The target is a bacterial MaoC-like domain-containing protein.

Target sequence: MSEEALEKAYETMTSRIGEQTTQSEWFEVTQERINDFAEVTMDHQWIHIDVELAKAGPFGAPIAHGQLTLSIMGHLPKAADAANEAITLEGQKLSINYGFNKVRFPSPVPAGAKVRTTGTLKTVEIKGGMIEVMNELVMEVQGQEKPCCVAESLGRLVF

Starting minibinder, 64 residues: NDEETEEDRKEAEEMVEKMKKWMIKEKKKGLPKKYFEEAIDGVRTYYEDKYALELKELNKELFQ

Folding the sequences together gives this model.
Amino acid sequence: MSEEALEKAYETMTSRIGEQTTQSEWFEVTQERINDFAEVTMDHQWIHIDVELAKAGPFGAPIAHGQLTLSIMGHLPKAADAANEAITLEGQKLSINYGFNKVRFPSPVPAGAKVRTTGTLKTVEIKGGMIEVMNELVMEVQGQEKPCCVAESLGRLVF
Amino acid sequence: NDEETEEDRKEAEEMVEKMKKWMIKEKKKGLPKKYFEEAIDGVRTYYEDKYALELKELNKELFQ
Repeated sequence: MSEEALEKAYETMTSRIGEQTTQSEWFEVTQERINDFAEVTMDHQWIHIDVELAKAGPFGAPIAHGQLTLSIMGHLPKAADAANEAITLEGQKLSINYGFNKVRFPSPVPAGAKVRTTGTLKTVEIKGGMIEVMNELVMEVQGQEKPCCVAESLGRLVF
Repeated sequence: NDEETEEDRKEAEEMVEKMKKWMIKEKKKGLPKKYFEEAIDGVRTYYEDKYALELKELNKELFQ
């Protein structure tokens, strides 16, 4: 039964490779959020939290930690009427956060900027009796051409 | 393709020039060395390492 459910789920997921799996609302990255992240991660580098020095500094503003963008990109509120259809997989017992293949931070996020994440299903493989999916997550910054974060997110589905 | 485009290069060179002017100005004001090191690390997050190396060379000259 779980092997048949695995095979059916594999067929369903592979049929959707290339489809957008999620898109978030535009979300403001506030200085307050950046300050909170600095406290939680113990990363108090001045370029993120010393507002006056950062405004006078090389980036022209305080900037979010790259890790902050990675940490929130999969958790932003979903956009209404976006192509964010949940896939129902019969027999799925759980989903495991299996980490990332690759993470890049192509551009900084100034405090107060708005960001949005779009996810795309890129690969589906059977590994170790599970289904491994890779979703490419791209976080864009409103008004910038380059994304602020690109991550190859790996999940494993257990049946 | 991870190769640097011309637009990427121009943006990075502008940032490097802003950084150099900022470093020289702030050194005269007595800003401690570690602040420059942290800013240069910030450049490494978003730009190719060659640009950060350029700034590290200036930092060495300023604090020799």

Every structure and binding outcome here is predicted by computation, and none is measured.

## Mutant 1: A39->K

Is the binder edit A39->K likely to be harmful to binding?

Result: Yes, likely very harmful. In the parent, meaning the best design so far, A39 sits in helix 2 against target W46. With lysine there, the binder has no reliable predicted placement. A long, charged side chain probably fits poorly where a methyl group meets an aromatic ring. The starting design remains the parent.

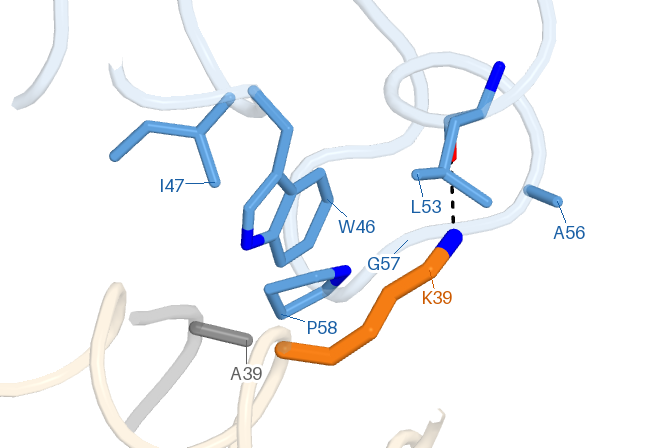
Binder edit A39->K, with the old side chain in gray, the new one in orange, and target W46, I47, L53, A56, G57 and P58 in blue. Dashes in these pictures mark polar contacts in a single prediction; a bond that most other predictions lack is treated as absent in the text.

## Mutant 2: E38->M

Is this binder improved by E38->M?

Result: It appears not; predicted binding worsens sharply. The parent's E38, in helix 2, rests against target Q45 and W46 and hydrogen bonds to the W46 backbone. The mutant cannot be placed with confidence and is dropped. Methionine gives up the carboxylate, but its flexible, nonpolar bulk could be the trouble as easily as the missing bond.

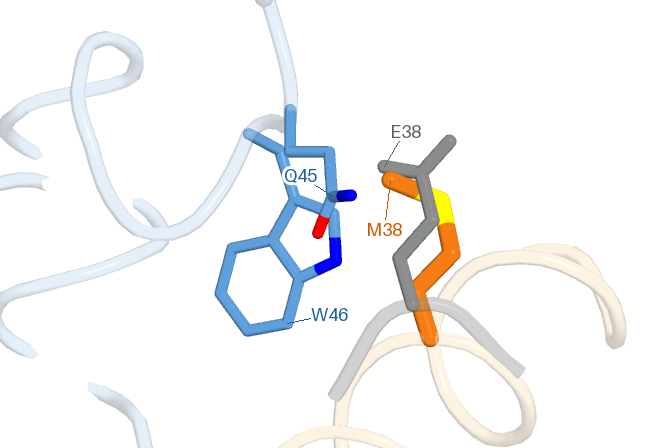
Binder edit E38->M beside target Q45 and W46.

## Mutant 3: D2->E

Could you tell me whether D2->E improves this binder's affinity for the target?

Result: No, predicted affinity is steady. D2, in the binder's opening loop, forms a salt bridge with target R104, while the longer E2 finds no lasting partner. Losing that bridge at no clear cost suggests that it contributes little. The parent stays.

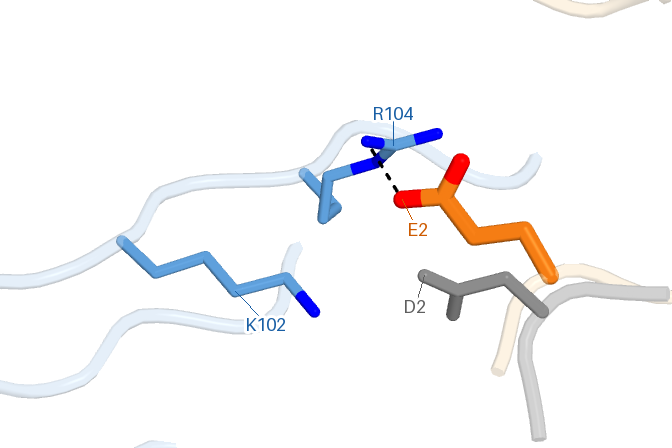
Binder edit D2->E with target K102 and R104.

## Mutant 4: M19->T + A39->V

How does M19->T + A39->V fare against the target compared with the parent?

Result: It is predicted to fare better. In helix 1, T19 keeps methionine's contact with target P58. In helix 2, V39 reaches target I47 and P58 as well as the W46 that alanine touches, though binder T45 loses its contact with target F105.

Valine may fill this nonpolar space more fully than alanine, without lysine's length or charge. Since the edits arrive together, neither can take sole credit. Both are carried into the new parent.

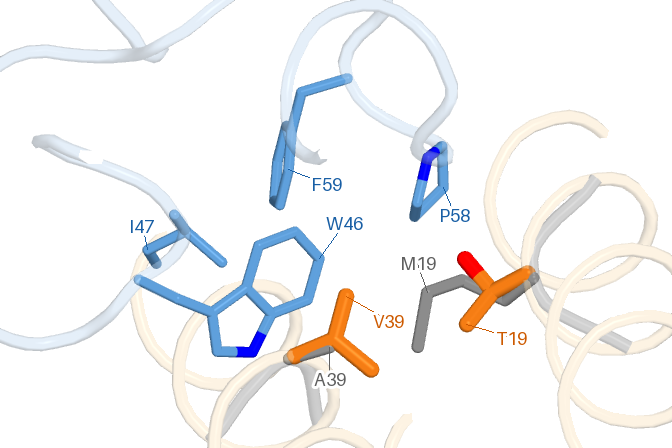
Binder edits M19->T + A39->V among target W46, I47, P58 and F59.

## Mutant 5: W22->F + E38->A

What is the expected binding outcome of W22->F + E38->A?

Result: Probably unchanged binding. In helix 1, F22 retains tryptophan's contacts with target W46, G57 and P58 and adds L53 and A56. Binder A38 still meets target Q45 and W46, but without the backbone hydrogen bond. Elsewhere, binder K18 gains contact with target P58, and binder Y46 with target F59.

The bond from E38 thus seems dispensable in this setting, although gains and losses may cancel. Neither edit is kept.

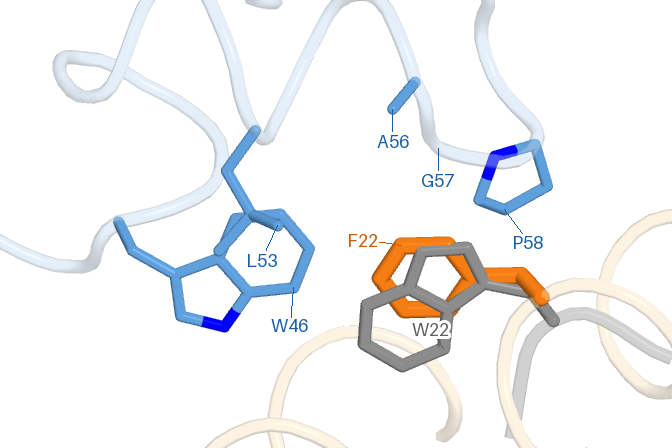
Binder edit W22->F with target W46, L53, A56, G57 and P58.

## Mutant 6: E26->A

Is E26->A likely to be harmful to binding?

Result: No, likely beneficial. Neither glutamate nor alanine at this helix 1 position holds a contact with the target, though binder K18 now lies against target P58. Alanine favors helices and might steady the binder's fold, but the contacts alone do not explain the gain. A26 joins the parent.

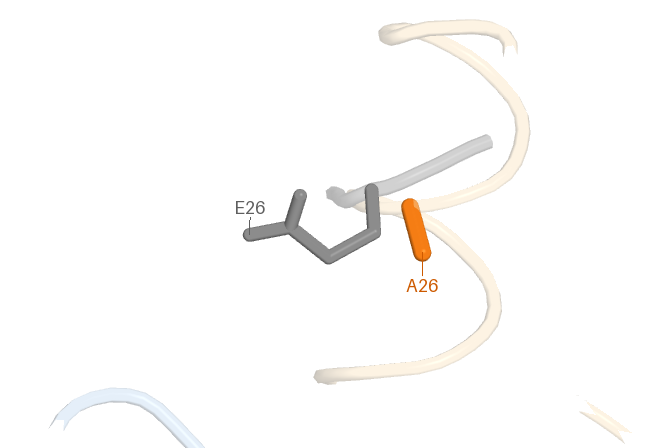
Binder edit E26->A, with no target residue near enough to draw.

## Mutant 7: T19->W

Is this binder improved by T19->W?

Result: It appears not; predicted binding becomes far worse. The parent's T19 touches target P58, whereas the tryptophan mutant settles into no convincing complex. Both methionine and threonine are accommodated here, so the broad, rigid indole ring is probably too much for the space. T19 stays.

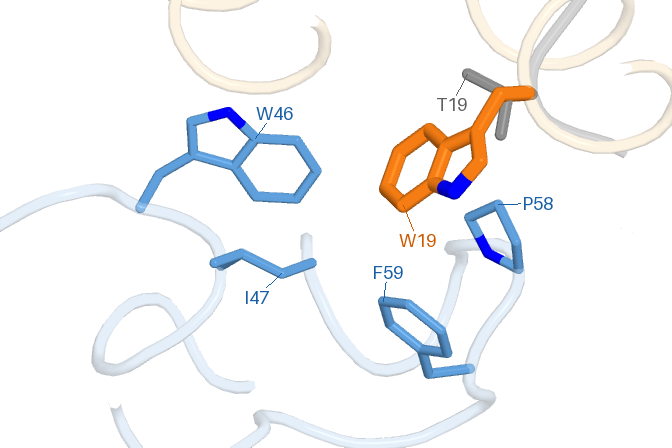
Binder edit T19->W near target W46, I47, P58 and F59.

## Mutant 8: V43->W

Would you kindly tell me whether V43->W improves affinity for the target?

Result: No, predicted affinity drops steeply. V43, in the parent's helix 2, only grazes target F59, and with tryptophan the binder's placement becomes uncertain. A light contact need not mean there is room to grow: the large ring may crowd the target or the binder's own helices. The edit is discarded.

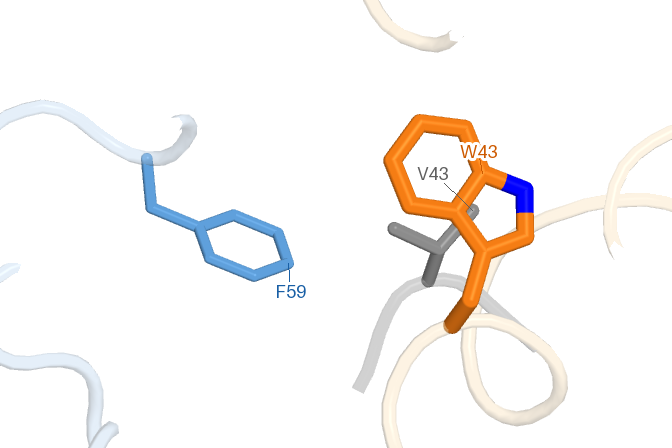
Binder edit V43->W near target F59, with the mutant laid onto the parent's pose.

## Mutant 9: N1->Q + K18->R

How does N1->Q + K18->R fare compared with the parent?

Result: It is predicted to fare much worse. Binder position 1, in the opening loop, has no stable target contact either way. In helix 1, R18 trades lysine's packing against target P58 for hydrogen bonds to the G57 and P58 backbone. Binder W22 gains target L53 and A56, and binder L31 also reaches L53. However, binder D8 and E11 lose their salt bridges to target K146, and binder M15 leaves target F59.

This pattern suggests a shift that tightens one end of the interface at the other's expense, though neither edit is tested alone. The parent is retained.

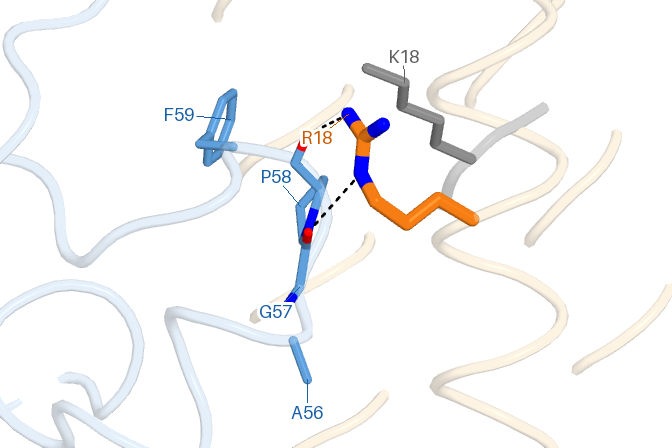
Binder edit K18->R with target A56, G57, P58 and F59.

## Mutant 10: Y46->H

What is the expected binding outcome of the binder edit Y46->H?

Result: Probably improved binding. The parent's Y46, in helix 2, lies against target I63, F105, S107 and P108 and hydrogen bonds to the backbone of target A64. Histidine keeps the S107 and P108 contacts and bonds to the F105 backbone instead.

The smaller ring touches less of the target, so the benefit may come from a better placed polar group. H46 is carried forward.

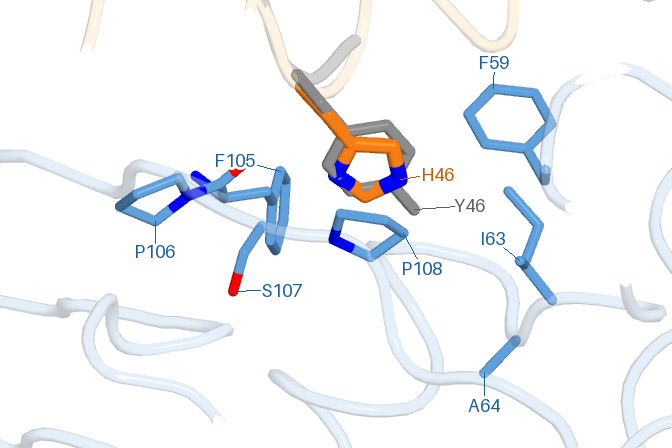
Binder edit Y46->H among target F59, I63, A64, F105, P106, S107 and P108.

## Mutant 11: D8->E + D41->Y

Is D8->E + D41->Y likely to be harmful to binding?

Result: Yes, likely harmful. In helix 1, E8 still touches target K146 but lacks the salt bridge that D8 makes. In helix 2, Y41 leans on target Q45, which D41 scarcely reaches. Glutamate's extra length may misplace the charge, although the tyrosine could also be responsible. Neither edit is kept.

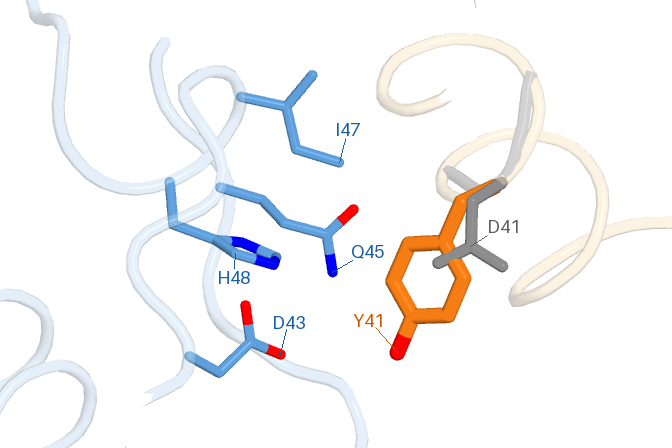
Binder edit D41->Y with target D43, Q45, I47 and H48.

## Mutant 12: D8->L

Is this binder improved by D8->L?

Result: It appears not; modelled binding worsens greatly. Leucine is branched like aspartate but has no charge to pair with target K146, and the mutant yields no dependable binding arrangement. Together with the previous mutant, this suggests that a short acidic side chain suits this spot. D8 stays.

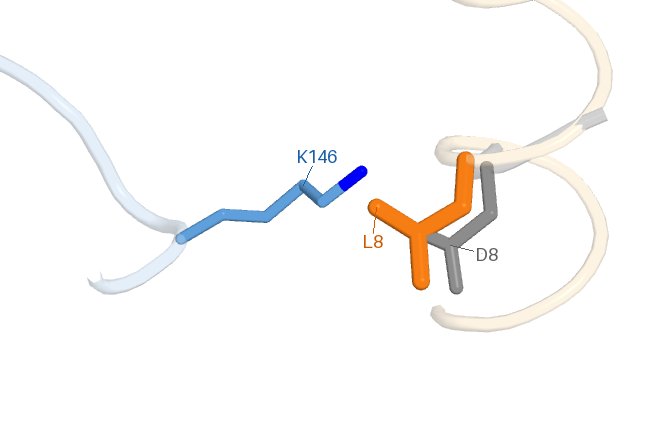
Binder edit D8->L near target K146, with the mutant laid onto the parent's pose.

## Mutant 13: G42->K + H46->F

Could you tell me whether G42->K + H46->F improves this binder's affinity?

Result: No, predicted affinity falls a long way. Both edits lie in helix 2. K42 presses against target I47 and F59, which glycine only brushes. F46 contacts target F59, I63, S107 and P108 but loses histidine's bond to the F105 backbone. Binder T19 also parts from target P58, binder V39 from target I47, and binder E38 loses its hydrogen bond to target W46.

Lysine may wedge the surfaces apart while phenylalanine removes a polar anchor, but their effects cannot be separated. The parent stays.

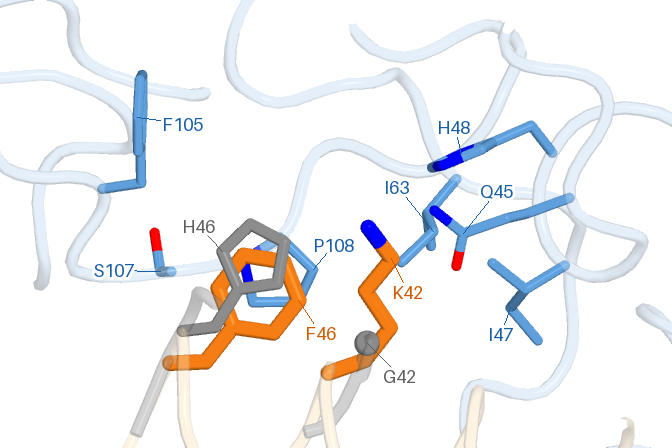
Binder edits G42->K + H46->F with target Q45, I47, H48, I63, F105, S107 and P108.

## Mutant 14: D2->Y

Briefly, how does D2->Y fare against the target compared with the parent?

Result: It is predicted to fare about equally. In this parent, D2 makes only glancing contact with target K102. Y2 rests on target P106 and P147, and binder E7 is no longer close to the like charge of target E145. These changes look helpful yet bring no clear gain, again suggesting that this loop position matters little. D2 is retained.

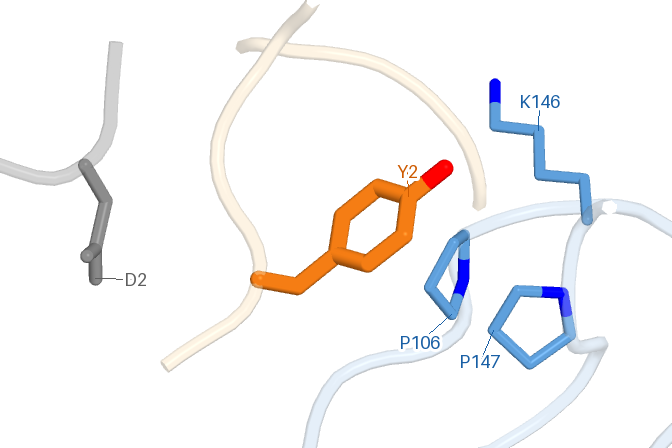
Binder edit D2->Y with target P106, K146 and P147, the parent laid onto the mutant's pose.

## Mutant 15: M15->F

What is the expected binding outcome of M15->F?

Result: Probably diminished binding. Either side chain at this helix 1 position contacts target P58 and F59. With phenylalanine, binder D41 gains a hydrogen bond to target Q45, but binder D8 loses its salt bridge to target K146 and binder V39 loses target I47. Flexible methionine may mold to this surface, where a rigid ring nudges the binder aside. M15 stays.

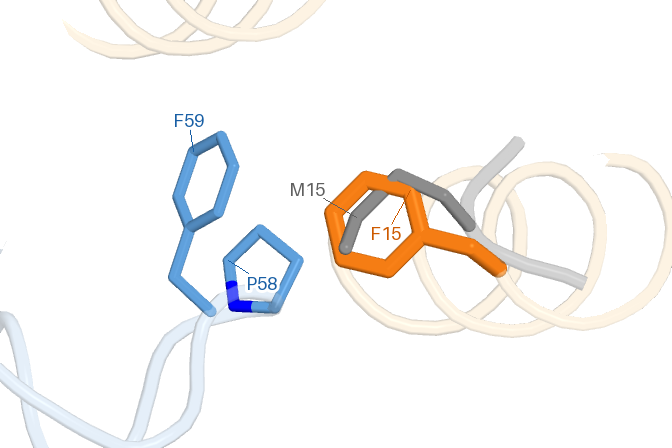
Binder edit M15->F beside target P58 and F59.

## Mutant 16: T19->S

Is T19->S likely to be harmful to binding?

Result: No, likely neutral. Lacking threonine's methyl group, S19 only skims target P58, and binder V39 loses touch with target I47. Neither contact seems essential in full, and position 19 appears to accept a smaller residue far more readily than tryptophan. The parent keeps T19.

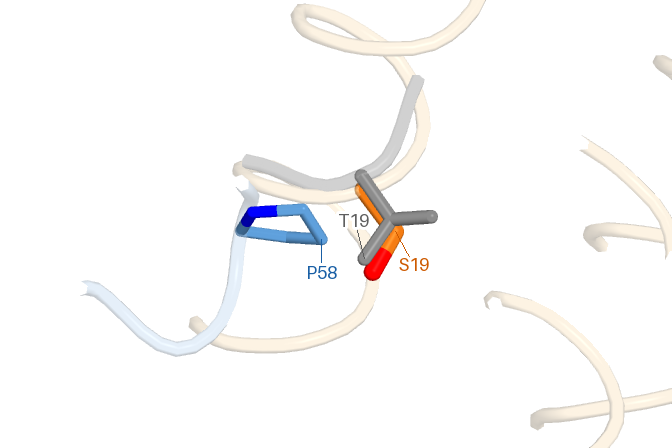
Binder edit T19->S beside target P58.

## Mutant 17: T5->D + Y35->K

Is this binder improved by T5->D + Y35->K?

Result: It appears not; predicted binding is much weaker. The parent's T5, in the opening loop, has no persistent target contact. Its Y35, in helix 2, nestles against target W46 and L53 and makes a backbone hydrogen bond to W46. The mutant has no trustworthy placement. Losing the aromatic ring is the more plausible cause, though T5->D cannot be excluded. Both edits are dropped.

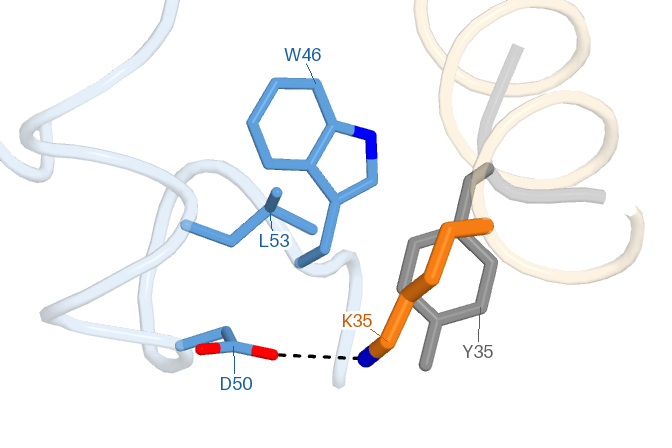
Binder edit Y35->K with target W46, D50 and L53.

## What the target wants

The best design carries M19->T + E26->A + A39->V + Y46->H. It is predicted to bind far better than the starting design, with a confidently modelled interface.

Final sequence: NDEETEEDRKEAEEMVEKTKKWMIKAKKKGLPKKYFEEVIDGVRTHYEDKYALELKELNKELFQ

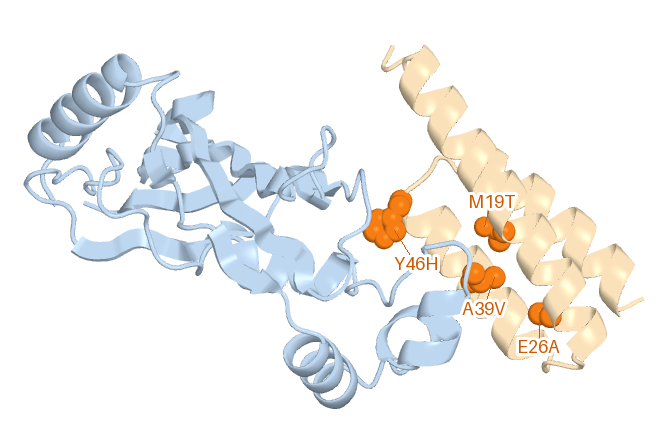
The whole final complex, with the target in pale blue, the binder in pale orange and the side chains that differ from the start as orange spheres.

The predictions favor a closely fitted, largely nonpolar face over target W46, I47, L53, P58 and F59. The binder supplies aromatic rings at 22 and 35, flexible methionine at 15, and compact valine at 39 paired with a small residue at 19. Binder K18 and E38 add contacts with target P58 and W46 respectively, while alanine is favored at 26, away from the target.

Polar contacts complete the interface. Binder D8 and E11 offer acidic side chains to target K146, with aspartate apparently preferred at 8. Beside binder T45, which touches target F105, histidine at 46 is favored, bonding to the F105 backbone and resting on target S107 and P108.

The predictions disfavor tryptophan at binder positions 19 and 43, lysine at 39, methionine at 38, leucine at 8 and, less severely, phenylalanine at 15. Arginine at 18 and lysine at 35 or 42 are also suspect, though each is seen only alongside another edit. Overall, they favor side chains that fit the available space and preserve the pairing with target K146 over ones that merely add contacts.